# Reading a nanobody interface, mutation by mutation

The starting design is a nanobody that lies against a SET domain-containing protein from Chromatiaceae, touching it with its three CDR loops and part of its framework.

Starting nanobody: EVQLVESGGGLVKPGGSLRLSCAASGFTLSRYYNAWFRQAPGKEREFVSAISVMGSTHYADSVKGRFTISRDNAKNSLYLQMNSLRAEDTAVYYCAAYGNRTLGSFTYYWGQGTLVTVSS

Target: MFDHPQEMHPMTAPDNKPNIGRLRERVAKGPSSLHGQGCFARVAFRAGDFIGTYQGREARRDGTYVLWISSDGKHWIGRSGRNLLRWLNHSNRPNAVFDGFDLYALTDIGIGEEITFDYTAGADHQR

Co-folded model of the target and the binder:
């Protein structure tokens, strides 16, 4: 998997993410024109900027807020989202993308803009 | 129309090298994890290597140190450099793309495969 697991080893913690403060200072929940509630930028993000990590409990079963990831395309790990990123809505033209549980801006995102990602793992047609 | 098209397979002697290519069309490859899988006759398809959205690489133990995955975003193409090839590397190699999965939505994009034969 991508590093070893969260058992936290050990050694020196990886530090690939900036210390950018609390997620609630960068994003907010609010009414969405797309669907129900959404997740909105409170600060501007440039393409490639780290937005936040999808935090929550390990999931053993699928569910509404469960995000599944796989570094090898065979072994899937699920997390039932408990932070503000659980409100992210789907778009076929997303402005953000997950790499593992970490969310990055795919394009520039302005203050007040809804942050979205592609739920369907790509361009497959909704069936 | 979404497609992944592999090329570069062929016959090579043990110890030799090959470079596989996978051209994507109809979608942006770097929005997804991209991977190589392989399937030898009579065996299950197995993971070879993946590259994440942000460029982190992963390898099956059997190929670490010999194979290198890379992606060229400008060409929307994925590559697998295979060095020090062995008879057990003989297989059909498949390019794949996949992302995160949410409730009820899950798909891989697969290519058609390219045959690699490692033989004296």
């Amino acid at each position: 998997m991508f590093d070893h697991p969260q058992e936290m080893h050990p050694m020196t913690a990886p530090d690939n993410k900036p210390n950018i403060g609390r997620l609630r200072e960068r994003v907010a929940k609010g009414p969405s024109s797309l669907h129900g509630q959404g997740c909105f930028a409170r600060v501007a993000f440039r393409a490639g900027d780290f937005i936040g990590t999808y935090q929550g409990r390990e999931a053993r079963r699928d569910g509404t807020y469960v995000l599944w990831i796989s570094s090898d395309g065979k072994h899937w790990i699920g997390r039932s989202g408990r932070n503000l990123l659980r409100w992210l809505n789907h778009s076929n033209r997303p402005n953000a993308v997950f790499d593992g549980f970490d969310l990055y801006a795919l394009t520039d995102i302005g203050i007040g803009e809804e942050i979205t990602f592609d739920y369907t793992a790509g361009a497959d047609h909704q069936r | 129309e979404v497609q992944l098209v592999e090329s570069g397979g062929g016959l090579v002697k043990p110890g030799g090298s090959l470079r596989l290519s996978c051209a994507a069309s109809g979608f942006t490859l770097s929005r997804y994890y991209n991977a190589w899988f392989r399937q030898a006759p009579g065996k299950e398809r197995e993971f070879v290597s993946a590259i994440s959205v942000m460029g982190s690489t992963h390898y099956a133990d059997s190929v670490k140190g010999r194979f290198t995955i890379s992606r060229d975003n400008a060409k929307n193409s994925l590559y697998l450099q295979m060095n020090s090839l062995r008879a057990e590397d003989t297989a059909v190699y498949y390019c794949a793309a996949y992302g995160n999965r949410t409730l009820g939505s899950f798909t891989y994009y697969w290519g058609q495969g390219t045959l690699v034969t490692v033989s004296s």

Numbering runs sequentially along each chain, and residues belong to the nanobody unless marked as the target's. CDR1 and CDR2 gather around target D99. CDR3 pairs with a strand at target W68 and reaches the loops around target G73 and Y119, while framework F37 and F47 rest against target residues 72–74.

All structures and outcomes are computed, not measured: each effect reflects how a structure prediction rates the interface. Each variant is compared with the baseline, the best design so far.

## T107I

What happens when T107I puts isoleucine into CDR3? The variant is predicted to bind much more weakly. T107 only grazes target T120 and A121, yet with isoleucine the nanobody cannot be placed reliably. Such light contacts do not explain the loss.

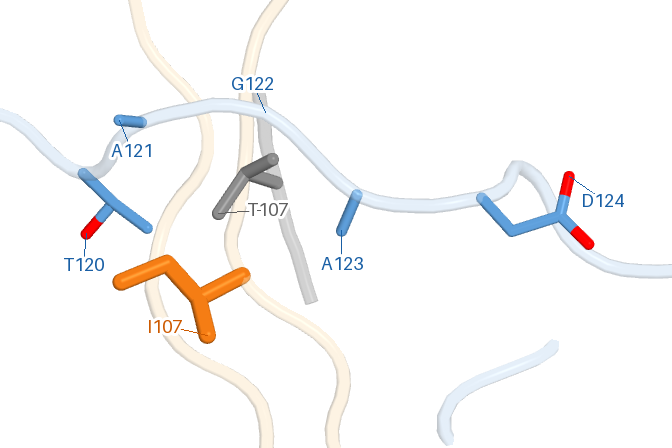
T107I beside target T120–D124, with the old side chain gray, the new one orange and target residues blue. Throughout, dashed lines are the polar contacts of just the one model drawn; the text follows the consensus of the predictions, so the two can differ.

## N100P

How does the CDR3 mutation N100P fare? It is predicted to be harmless, but brings no gain and is not kept. N100 touches target L67 and F98 and hydrogen-bonds to the backbone of target G100. Proline retains only the contact with target L67, suggesting that the others are dispensable in this baseline.

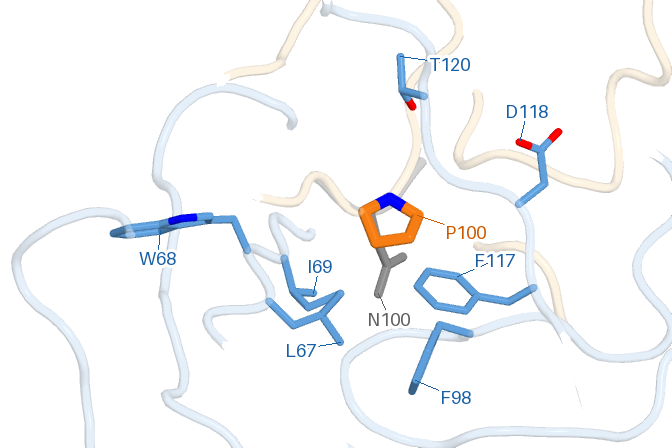
N100P with target L67, W68, I69 and F98.

## Y108H

What does Y108H do near the end of CDR3? Predicted affinity is far lower. Y108 lies against target G73 and hydrogen-bonds to its backbone, whereas the variant has no dependable modelled arrangement. The shorter histidine may be unable to span the same gap.

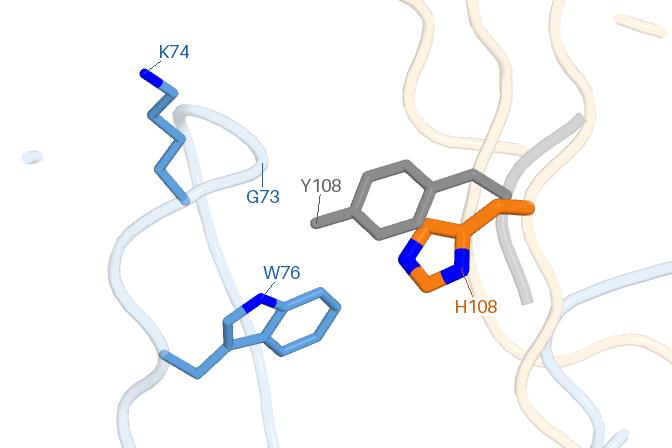
Y108H, laid onto the earlier design's pose, with target G73, K74 and W76.

## F106P

What comes of F106P, also in CDR3? It comes out ahead in the prediction and becomes the baseline. Both phenylalanine and proline rest against target W76, while neighboring S105 loses contact with target T120. The contacts offer no clear reason for the gain, though proline restricts the backbone and may favor a suitable loop shape.

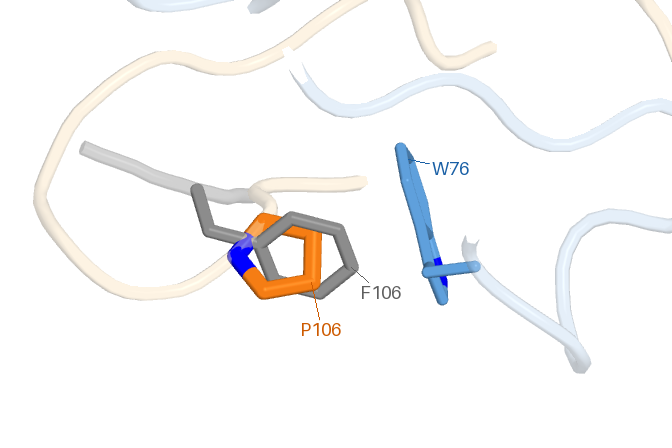
F106P beside target W76.

## Y33N and Y98H

How do Y33N in CDR1 and Y98H in CDR3 work together? They are predicted to diminish binding sharply. Y33 touches target S71 and hydrogen-bonds to target D99, while asparagine merely brushes target S70. H98 still meets target G73 and W76 but lacks tyrosine's hydrogen bond to the target G73 backbone. Shorter side chains probably fill this region less well, although their effects cannot be separated.

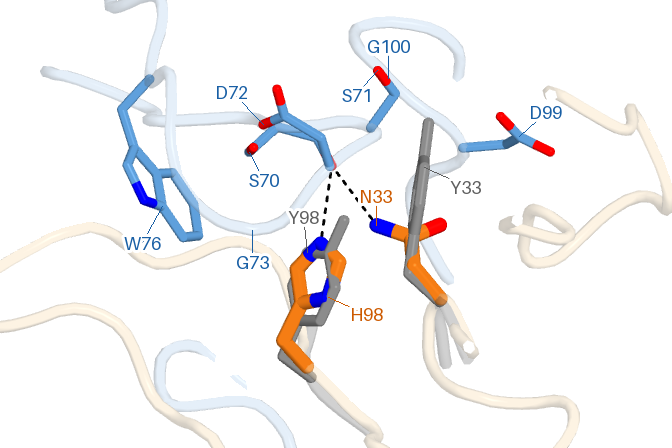
Y33N and Y98H with target S70–G73, W76 and D99.

## H58F and T102R

What follows from H58F in CDR2 with T102R in CDR3? The variant is predicted to bind more tightly, and both mutations carry forward. F58 touches target S71, as histidine does. R102 keeps threonine's contacts with target F117 and Y119, adds target Y65, and hydrogen-bonds to the backbones of target T64, R86 and L88.

Arginine's long stem and hydrogen-donating tip suit distant backbone carbonyls. However, the nanobody also shifts position, gaining a bond from the V53 backbone to target D99, and neither mutation can take sole credit.

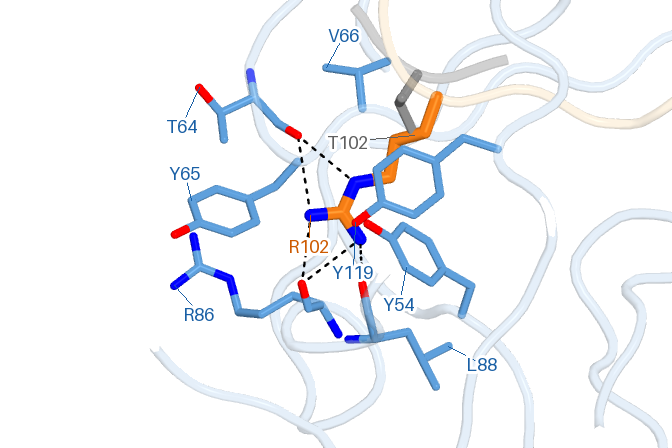
T102R with target T64, Y65, R86, L88 and Y119.

## M54I, R101W and L103V

What if M54I in CDR2 joins R101W and L103V in CDR3? Predicted affinity is higher, making this the new baseline. I54 preserves methionine's packing against target D99 and Y104. W101 keeps the backbone pairing with target W68 and adds contact with target W76, an aromatic neighborhood that plausibly suits its broad ring. V103 stays against target Y119 and gains a backbone hydrogen bond to it. Farther along, Y109 engages target G122 and Q126. The benefit belongs to the combination.

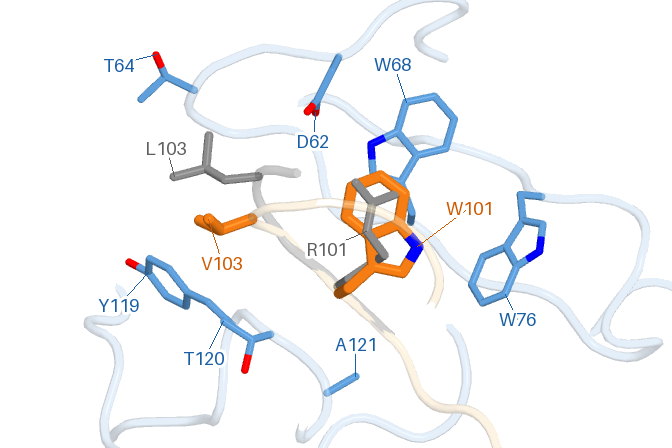
R101W and L103V with target W68, W76 and Y119.

## G99A and N100P

How does CDR3 respond to G99A with N100P? The pair comes out far behind in the prediction, with no trustworthy placement. In the baseline, G99 skims target W76 and A121, and N100 meets target I69, F98 and G100. The loop may need glycine's flexibility, but the baseline has changed since N100P was tried alone, so alanine cannot be singled out.

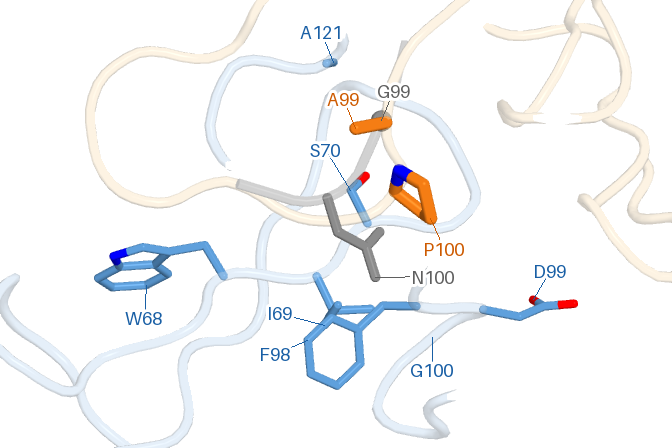
G99A and N100P with target W68–S70, F98–G100 and A121.

## Y109A

What is the effect of Y109A at the end of CDR3? It is predicted to be very harmful. Tyrosine hydrogen-bonds to the target G122 backbone and leans on target Q126, while alanine makes no lasting contact. The bonds from R102 to target T64 and from V103 to target Y119 also disappear, suggesting that Y109 helps seat the rest of the loop.

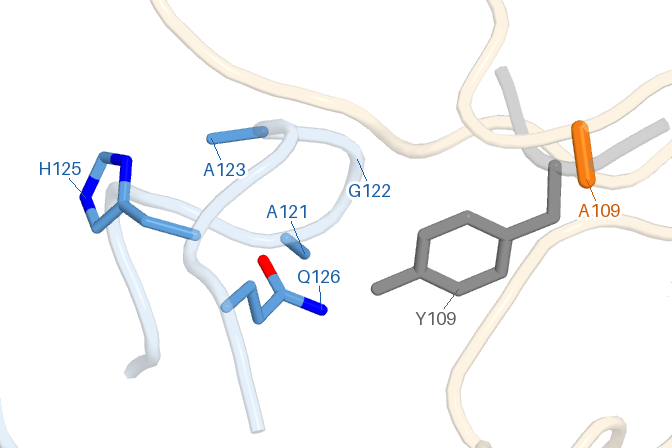
Y109A with target G122, A123, H125 and Q126.

## S52R and N100P

Where does S52R in CDR2, paired with N100P, leave the design? It is predicted to bind far more weakly. R52 replaces serine's hydrogen bond to target D99 with a salt bridge and also bonds to target S71. Meanwhile, Y33 loses its bond to target D99 and its contact with target S71, and P100 lacks asparagine's bond to target G100. Arginine may be competing with Y33 for the same partners.

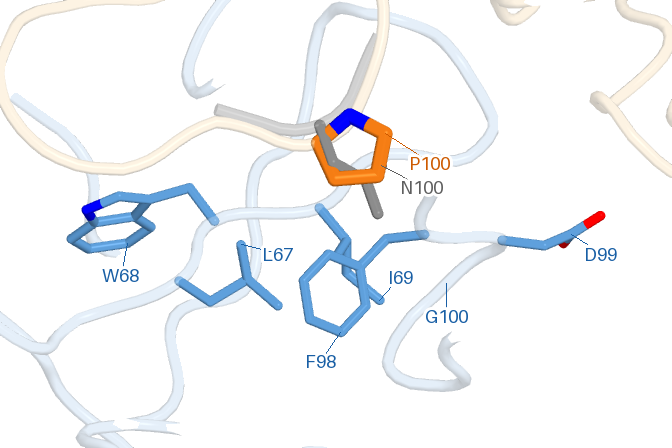
N100P with target L67–I69 and F98–G100.

## S52R

What does S52R do alone? Predicted affinity is again much lower, so this mutation needs no help from proline to do damage. Serine hydrogen-bonds to target D99, but with arginine no convincing complex emerges. Although a positive charge complements aspartate, the space probably favors a small side chain.

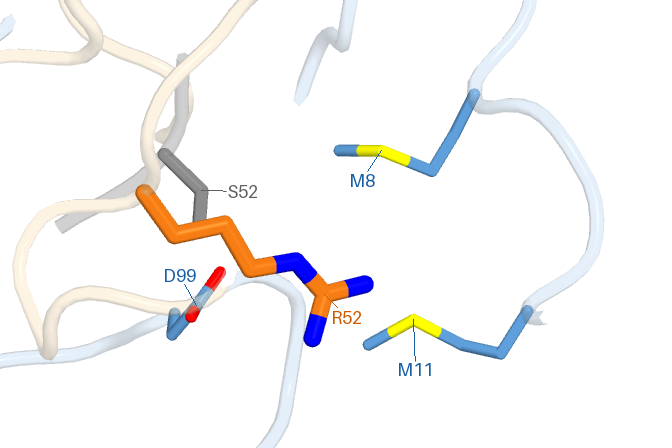
S52R with target M8, M11 and D99.

## S52R and V103G

How does S52R fare alongside V103G in CDR3? The prediction puts this variant far behind. R52 reaches target S71 and lies against target D99 without serine's hydrogen bond, and Y33 again loses contact with target S71. G103 gives up valine's packing and backbone bond with target Y119, only brushing target V66 and T120. Both sites may contribute.

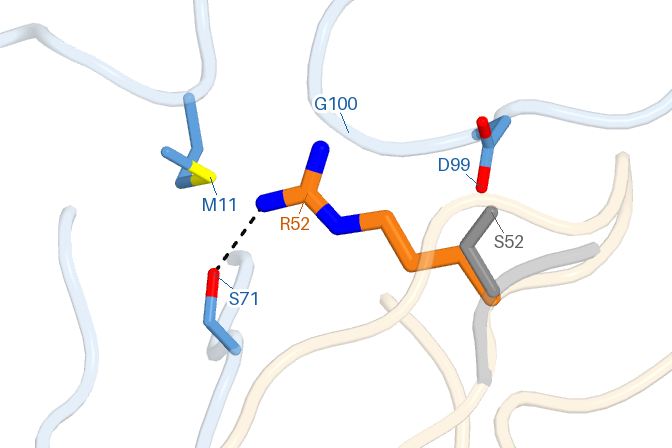
S52R with target M11, S71, D99 and G100.

## Y98F

What happens with Y98F in CDR3? It is predicted to diminish binding greatly. Y98 nestles against target S70, G73 and W76 and hydrogen-bonds to the backbones of target S71 and G73. Phenylalanine lacks only the hydroxyl, yet the modelled placement becomes unreliable. That hydroxyl likely anchors the ring to the target loop.

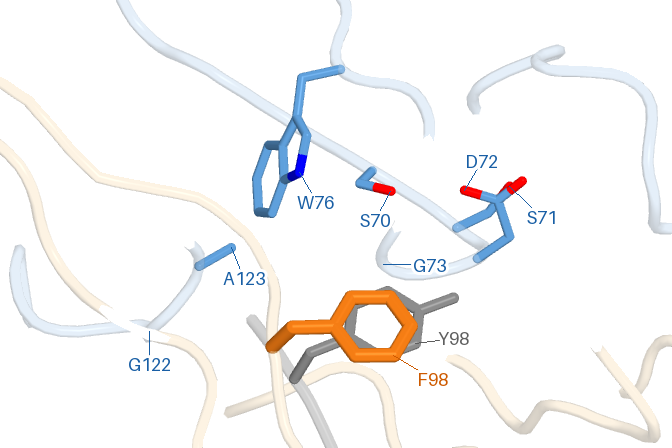
Y98F with target S70–G73 and W76.

## R102L

How does R102L in CDR3 compare with the baseline? It is predicted to bind more weakly. Leucine keeps the contacts with target Y65, F117 and Y119 and adds target V66 and L67, but cannot make arginine's bonds to the target T64, R86 and L88 backbones. Y33, V103 and Y109 lose hydrogen bonds too. Extra nonpolar contact apparently does not replace the polar tip.

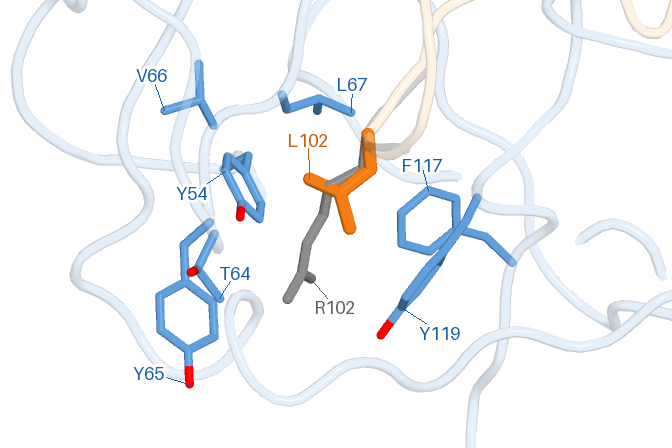
R102L with target T64–L67, F117 and Y119.

## S52R, I54M and F58E

What results from combining S52R, I54M and F58E in CDR2? Together they are predicted to be very harmful. R52 forms a salt bridge with target D99, and M54 adds a backbone bond to it, but Y33 loses its hold on that aspartate. E58 scarcely reaches target S71, where phenylalanine rests in the baseline. Since S52R alone causes a large predicted loss, the effects of the other mutations remain uncertain.

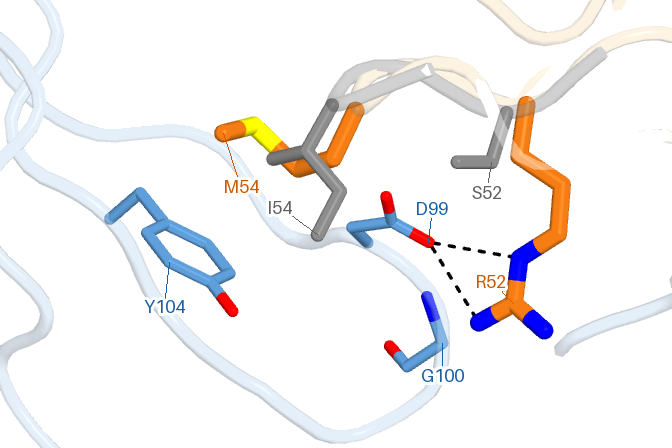
S52R and I54M with target D99, G100 and Y104.

## N100I

What does N100I bring to CDR3? Predicted affinity is far lower. Isoleucine keeps contact with target I69 and F98, adds target L67 and makes a backbone bond with target G122, but loses the bond to target G100. Proline loses that bond harmlessly in the starting design, so this is an incomplete explanation. The branched side chain may disturb its surroundings, since the bonds from Y33 to target D99 and from V103 to target Y119 also vanish.

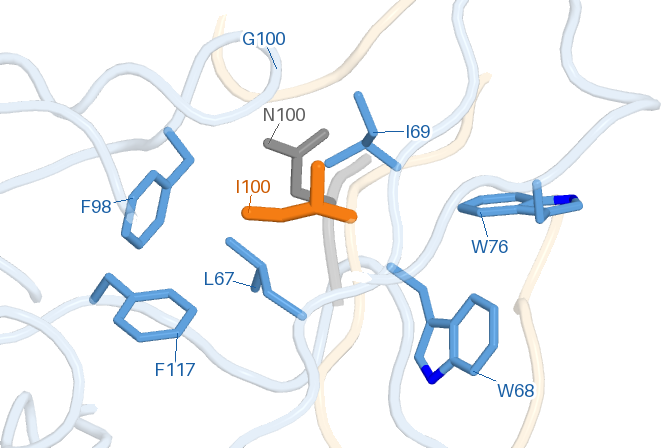
N100I with target L67, I69, F98 and G100.

## Y98F, N100P and W101G

How do Y98F, N100P and W101G fare together in CDR3? They come out far behind in the prediction, leaving the nanobody's position uncertain. The mutations remove Y98's hydroxyl, the amide bonding to target G100 and the ring touching target W68 and W76. Y98F alone could account for a large drop, so this says little about the other two.

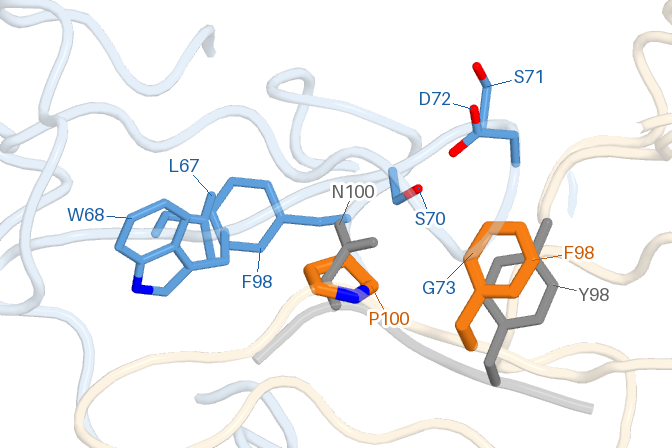
Y98F and N100P with target L67, W68, S70–G73 and F98.

## S52K

What about S52K in CDR2? The variant is predicted to bind much more weakly. Lysine replaces the serine that bonds to target D99, and no reliable complex is found. Its resemblance to the arginine result suggests that long, positive side chains fit poorly here despite the nearby negative charge.

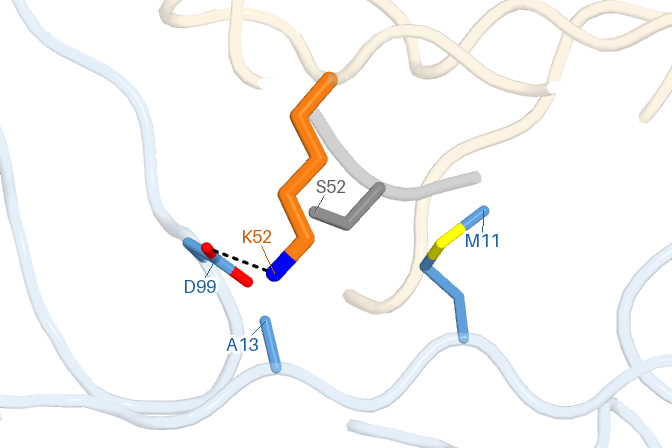
S52K with target M11, A13 and D99.

## What this target wants from a binder

The best design carries M54I, H58F, R101W, T102R, L103V and F106P. It is predicted to bind much more tightly than the starting nanobody, with a confidently modelled interface.

Final nanobody: EVQLVESGGGLVKPGGSLRLSCAASGFTLSRYYNAWFRQAPGKEREFVSAISVIGSTFYADSVKGRFTISRDNAKNSLYLQMNSLRAEDTAVYYCAAYGNWRVGSPTYYWGQGTLVTVSS

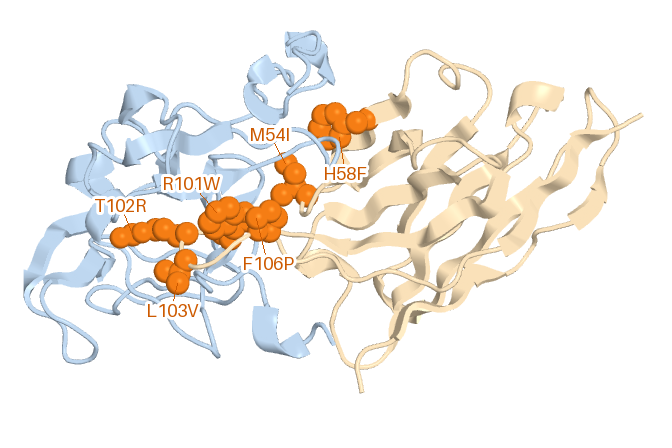
The final complex, with the target pale blue, the nanobody pale orange and side chains that differ from the start as orange spheres.

The predictions favor a CDR3 that combines packing with hydrogen bonds to the target's backbone. That means tyrosines at 98 and 108 against the loop around target G73, tyrosine at 109 by target G122, and arginine at 102 reaching target T64, R86 and L88. Proline is favored at 106. Aromatic W101 and F58 and branched, nonpolar I54 and V103 are supported as parts of combinations. Around target D99, the preferred arrangement is a small, polar S52 that leaves room for Y33.

The predictions argue against arginine or lysine at 52, isoleucine at 100 or 107, leucine at 102, and trimming the CDR3 tyrosines at the interface. A new salt bridge or added nonpolar contact is best judged together with the hydrogen bonds lost around it.